Designing a minibinder for an Alicyclobacillus gamma-glutamylcyclotransferase family protein

Target sequence: MLYFAYGSCMDETDFARTCPGASRYGLGVLSGYRLRFNGYSASRKGGIANIERKPKEKVYGVLWEVTPAMQKRLDRREGAPWFYRRIPVQVVTEDGGIVRAFTYELVQPYLWDVRPHPHYLYLLMRSAPEEAVSAIFQILRNIRCIETEADEIDDTCGREIQPLAEAFF

Starting binder: QKFFSEDNESAKKFKELFEALSKEFEEKFPGTNPSEDNEEYKKIIKIFAEAIYNPISIEEVIEDLSKRLELLQ

The two are predicted to dock like this:
Amino acid sequence: MLYFAYGSCMDETDFARTCPGASRYGLGVLSGYRLRFNGYSASRKGGIANIERKPKEKVYGVLWEVTPAMQKRLDRREGAPWFYRRIPVQVVTEDGGIVRAFTYELVQPYLWDVRPHPHYLYLLMRSAPEEAVSAIFQILRNIRCIETEADEIDDTCGREIQPLAEAFF
Amino acid sequence: QKFFSEDNESAKKFKELFEALSKEFEEKFPGTNPSEDNEEYKKIIKIFAEAIYNPISIEEVIEDLSKRLELLQ
Repeated sequence: MLYFAYGSCMDETDFARTCPGASRYGLGVLSGYRLRFNGYSASRKGGIANIERKPKEKVYGVLWEVTPAMQKRLDRREGAPWFYRRIPVQVVTEDGGIVRAFTYELVQPYLWDVRPHPHYLYLLMRSAPEEAVSAIFQILRNIRCIETEADEIDDTCGREIQPLAEAFF
Repeated sequence: QKFFSEDNESAKKFKELFEALSKEFEEKFPGTNPSEDNEEYKKIIKIFAEAIYNPISIEEVIEDLSKRLELLQ
């Protein structure tokens, strides 16, 4: 079965920690969704990748060939079904074909994006398809840190406590 | 035509640079799990994050990252 990764699981080394021996099927595009960083992980100490439905947008990622046992390990890693939920998707492959895959979306996403931890961001940027790089930059460009000389800079970027629409200052 | 967008020439250059820098990183820290406990690792990862979080353009990120990594050597 096919797994569509758009977060840290795109990284071969990181993914092998959960699914050793999984085969990389190739690149994929998920149409009708957009990438967000609108969740938080205490273990990642920052914002984490998510997808949400958005007409005319798309998410670039990596397809992995996985077994049912690997899917169960992924569910545990993603905290499914209460943190992420597993959803069926159709993914466009490099040859223009369409394949059925599963992926994960946050159960309770924030309205706002949260700044990823530097390590999580490193894993994304080293593993992301070229086409995903520009989208990631555009999202990160819009996550603003609170700029004050008196404030602690850590984890206040993107106004993670307030809804994104209300975080205009 | 490419399956993905052709507007990604700067993204392609970024990936090539990033892969080269990641190779140097892996050579300096072979088999290291990217851990917050390694001070040299934290320094390099912070450089990547700082270059990415405040981009005016991908080209500026490429230039800034290259300069910061040279200072580590």

Every structure and binding outcome here is predicted by computation, and none has been measured.

Candidate 1. What does K15->V + F25->V + Y53->F do to the starting binder? Prediction: The effect is large and positive, making this the current lead. The start has no reliable placement on the target. Now V15 (helix 1) meets target E130, V133 and S134, while V25 (helix 1) grazes target Y122. F53 (helix 2) rests against target R115, P116, L121 and L140. Losing the hydroxyl plausibly suits this largely nonpolar patch, though no mutation is tested alone.

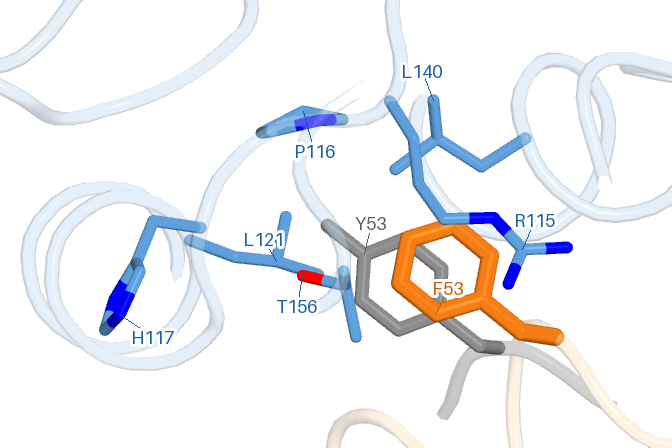
Y53->F near target R115, P116, L121 and L140, with the old side chain gray, the new one orange and target residues blue. The close-ups each come from a single predicted structure, whose polar contacts are dashed; the description keeps to bonds found in a majority of the models.

Candidate 2. How does T32->F + I45->Y + E50->F compare with the current lead? Prediction: The effect is strongly negative, and no dependable binding arrangement remains. The backbone of loop residue T32 had hydrogen-bonded to target R126. In helix 2, I45 lay against target P118, H119 and Y122, while E50 had no lasting contact. Tyrosine may be too bulky at 45.

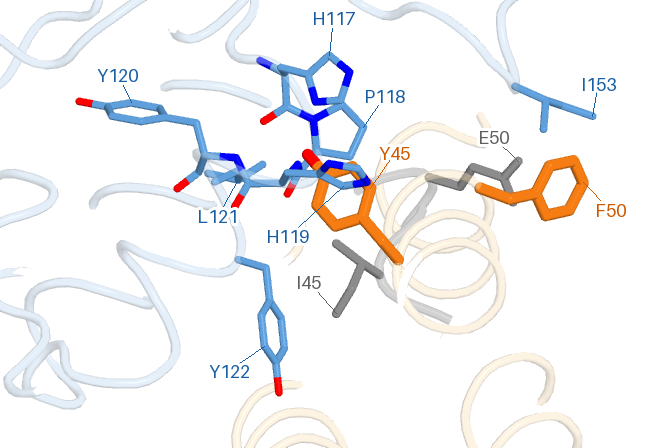
I45->Y + E50->F, overlaid on the earlier pose, near target P118, H119 and Y122.

Candidate 3. What follows from E36->L + V61->N? Prediction: A positive effect makes this the current lead. Loop position 36 goes from no stable contact to touching target H119, whose ring offers leucine a flat surface. Position 61 (helix 3) stays off the interface, so leucine is the likelier contributor. Elsewhere, binder F18, N33 and Y41 gain contacts with target V133, R126 and Y122 respectively, although some others lapse.

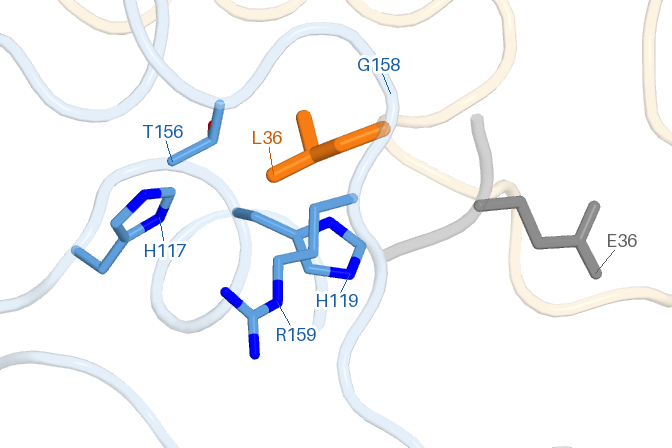
E36->L near target H117 and H119, with the old binder overlaid on the new pose.

Candidate 4. How does D37->F + I45->L + F48->L fare? Prediction: The effect is sharply negative. Loop position 37 sheds a like charge near target E160 but gains no contact, and position 45 trades target P118 for H119. In helix 2, F48 had spanned target P118, L121, Y122 and M125, whereas L48 holds none of them. Losing that broad aromatic contact is a likely cost.

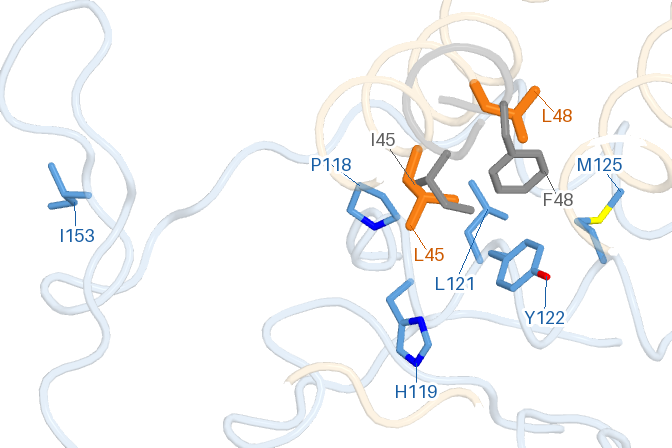
I45->L + F48->L near target P118, H119, L121, Y122 and M125.

Candidate 5. What happens with L36->V + K42->I? Prediction: A large negative effect results. V36 still reaches target H119, and position 42 (helix 2) merely swaps a glancing contact with target G158 for one with H117. However, the binder shifts, separating its F48 from target P118 and Y122 and its F18 from V133. These losses may matter more than the local changes.

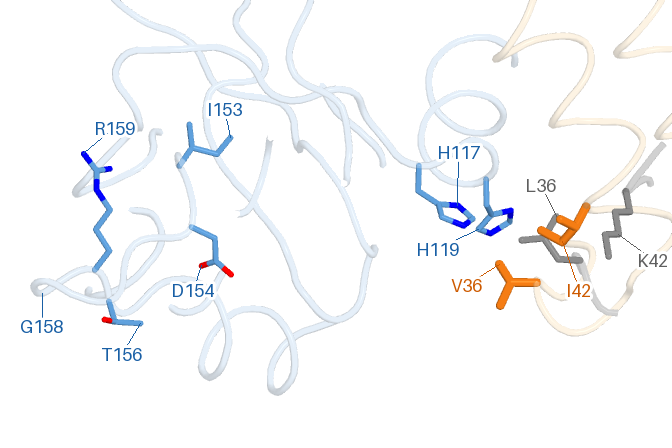
L36->V + K42->I near target H117, H119 and G158.

Candidate 6. What is the effect of L36->A + I45->M? Prediction: It is roughly neutral, and the current lead stays. A36 keeps target H119, and flexible, nonpolar M45 keeps target P118 and Y122. The binder moves and loses the hydrogen bond from its T32 to target R126, so that bond appears dispensable.

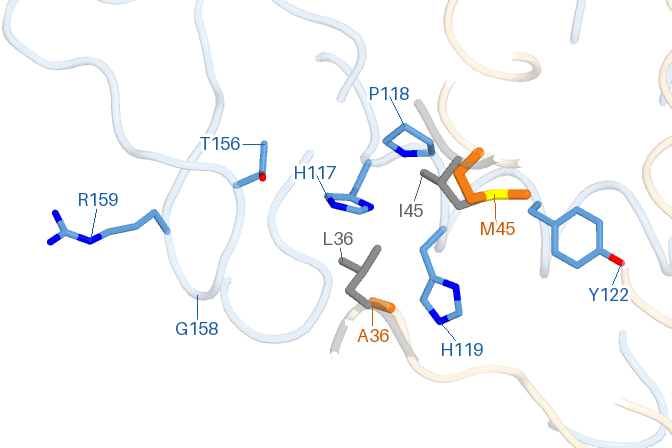
L36->A + I45->M near target P118, H119 and Y122.

Candidate 7. How does L36->V + K42->I + P55->Q turn out? Prediction: The effect is heavily negative. V36 and I42 make the same contacts as in candidate 5, while loop position 55 loses its faint touch on target R141. The binder shifts, and its F18 again leaves target V133. Glutamine does not rescue the other two mutations.

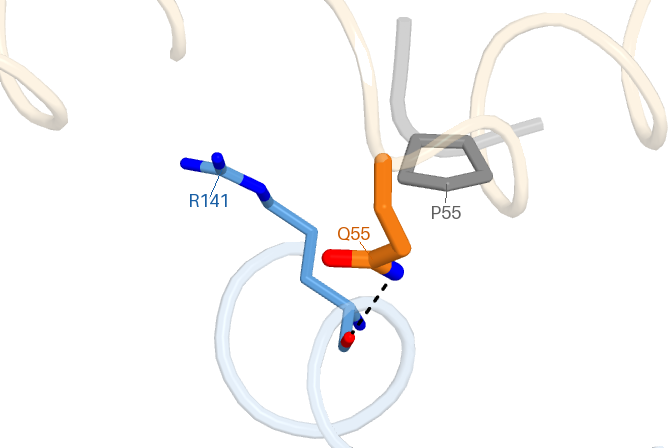
P55->Q near target R141.

Candidate 8. What comes of T32->K + I45->P + I52->F? Prediction: The effect is large and negative, leaving the binder's placement uncertain. I52 (helix 2) had nestled against target L121, M125 and L140, where phenylalanine might not fit. Proline at 45 probably disrupts helix 2, and lysine at 32 could repel target R126. The three cannot be separated.

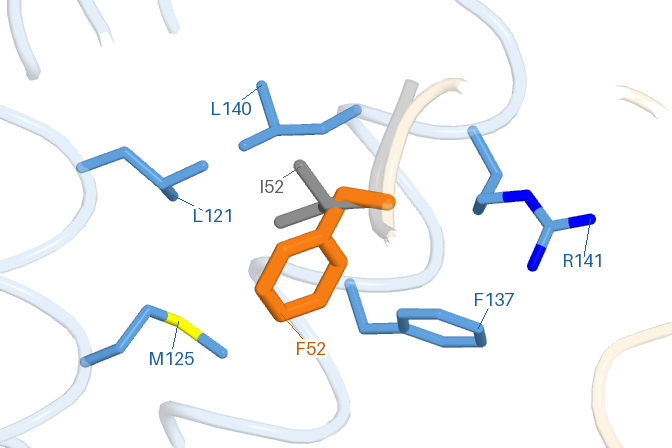
I52->F near target L121, M125 and L140.

Candidate 9. Where does E19->D + L36->M + D37->E leave the design? Prediction: The effect is strongly negative. Positions 19 (helix 1) and 37 no longer hold like charges close to target E130 and E160, and M36 adds target I153 to H119. These local changes do not explain the result, but the binder shifts and its L21 and S22 lose target Y122.

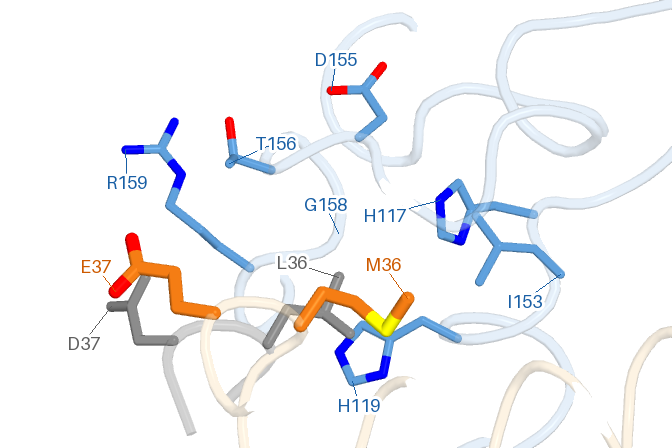
L36->M + D37->E near target H119 and I153.

Candidate 10. What does A11->L + E19->R + L36->Y bring? Prediction: It brings a large negative effect. R19 turns repulsion into a salt bridge with target E130, but Y36 loses target H119. L11 (helix 1) keeps target F137 and exchanges Q138 for S134. As the binder moves, its F14 leaves target M125 and V133, and its F18 leaves V133. The salt bridge apparently cannot offset the lost packing.

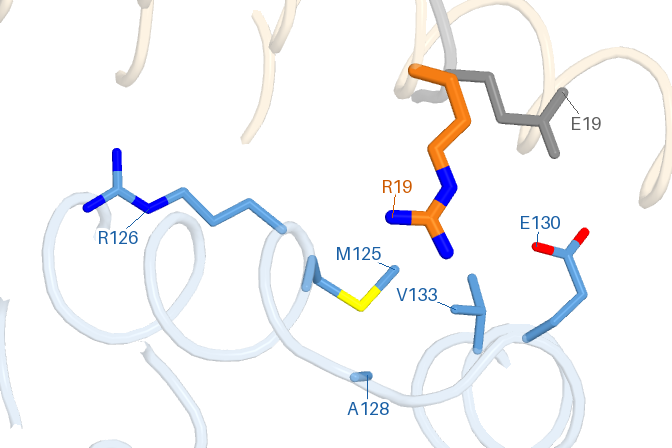
E19->R near target R126, E130 and V133.

Candidate 11. How does F14->Y + L21->I + I52->L perform? Prediction: The effect is steeply negative. In helix 1, F14 had covered target M125, V133 and F137, but Y14 retains only F137, perhaps because its hydroxyl suits that greasy surface poorly. I21, in the same helix, loses target Y122. L52 trades target M125 for F137, and the binder shifts.

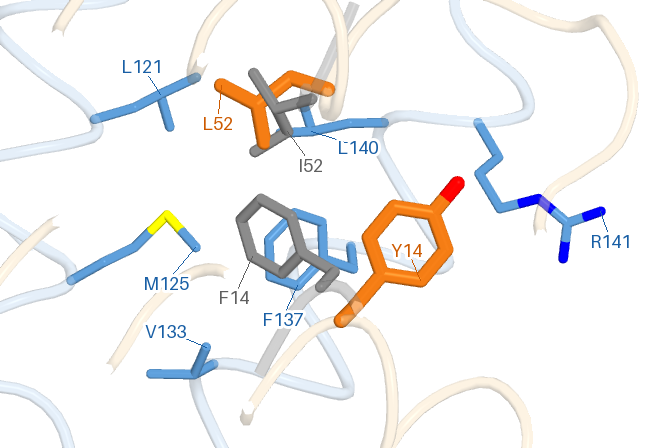
F14->Y + I52->L near target M125, V133, F137 and L140.

Candidate 12. What results from D37->G + F48->W? Prediction: The effect is large and negative. G37 removes the charge near target E160 and makes no contact. W48 keeps target L121, Y122 and M125 but loses P118, and the binder is displaced. Together with candidate 4, this suggests phenylalanine is the right size, although both candidates also replace D37.

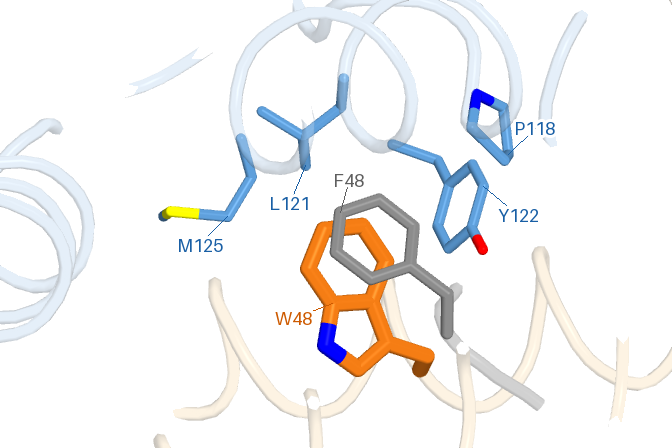
F48->W near target P118, L121, Y122 and M125.

Candidate 13. How does A11->V + K43->E + I45->L measure up? Prediction: The effect is positive, and this becomes the current lead. V11 adds target S134 to F137 and Q138, and L45 adds target H119 to P118 and Y122. Position 43 (helix 2) remains out of contact. Modestly wider packing may outweigh a few losses, including the hydrogen bond from binder S22 to target Y122. L45 now looks an unlikely cause of candidate 4's decline.

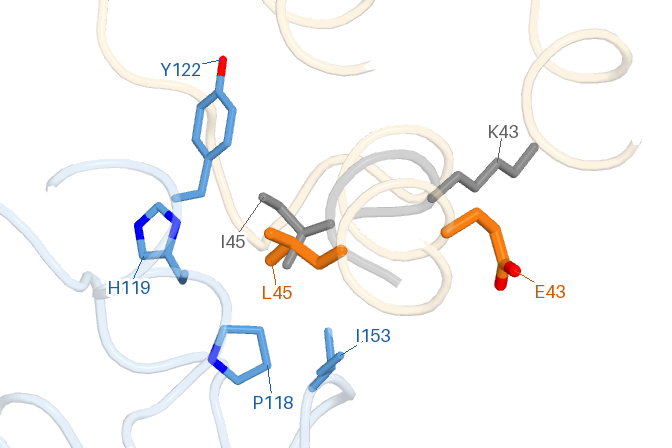
K43->E + I45->L near target P118, H119 and Y122.

Candidate 14. What does E19->F + S22->A + N54->E change? Prediction: A strong negative effect follows. F19 reaches target V133, and position 22 (helix 1) still only brushes target Y122. Loop position 54 loses its backbone hydrogen bond to target R141, as does binder A51 when the binder shifts. Glutamate forms no salt bridge in return, so losing R141 may be the cost.

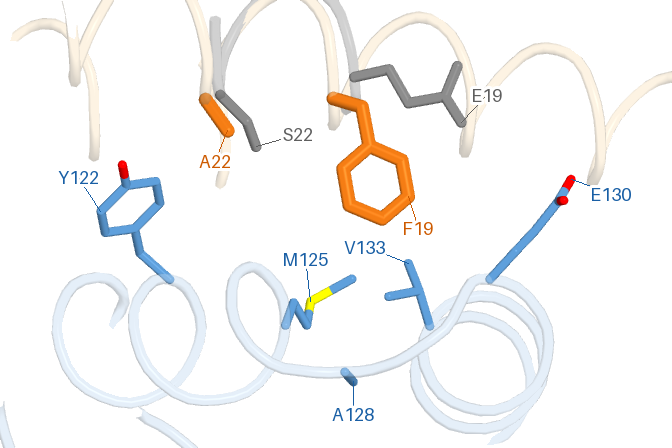
E19->F + S22->A near target Y122, E130 and V133.

Candidate 15. How does Y41->S + L45->A + F53->T fare? Prediction: The effect is severely negative, with no trustworthy placement left. Y41 had hydrogen-bonded to target H119 and leaned on Y122, L45 had covered target P118, H119 and Y122, and F53 had met target R115, P116 and L121. Shrinking all three probably strips helix 2 of too much contact surface.

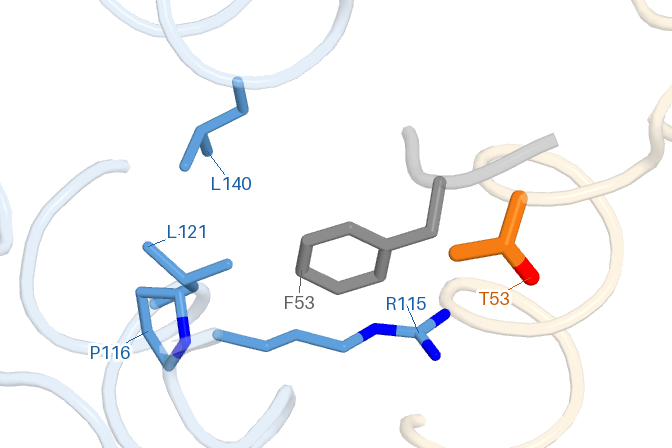
F53->T, overlaid on the earlier pose, near target R115, P116 and L121.

The best design overall is candidate 13, which also carries the mutations of candidates 1 and 3. Its interface is modelled confidently, and it is predicted to be far better than the start.

Final binder: QKFFSEDNESVKKFVELFEALSKEVEEKFPGTNPSLDNEEYKEILKIFAEAIFNPISIEENIEDLSKRLELLQ

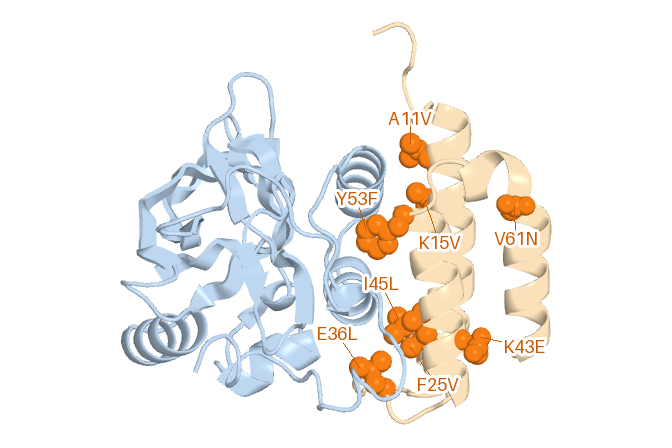
The final complex, with the target pale blue, the binder pale orange and side chains that differ from the start as orange spheres.

The predictions favor closely fitted nonpolar side chains against the target's helices. In binder helix 1, they favor a compact residue such as V11 beside target F137, with F14 and F18 over target M125 and its neighbors. In helix 2, they favor Y41 at target H119, L45 beside target P118, F48 across target P118, L121, Y122 and M125, I52 at target L140, and F53 against target R115, P116 and L121. Loop position 36 suits leucine near target H119, with alanine tolerated. Hydrogen bonds from binder N33 to target R126, and from the backbone of binder A51 and N54 to target R141, supplement the packing, as does a salt bridge from binder E6 to that same arginine.

Because mutations come in groups, the warnings are tentative. The predictions argue against resizing F48, adding a hydroxyl at 14, placing tyrosine or proline at 45, and shrinking several helix 2 contacts together. They also disfavor giving up packing to improve charge pairing, since no candidate that replaces binder E19 or D37 comes out ahead.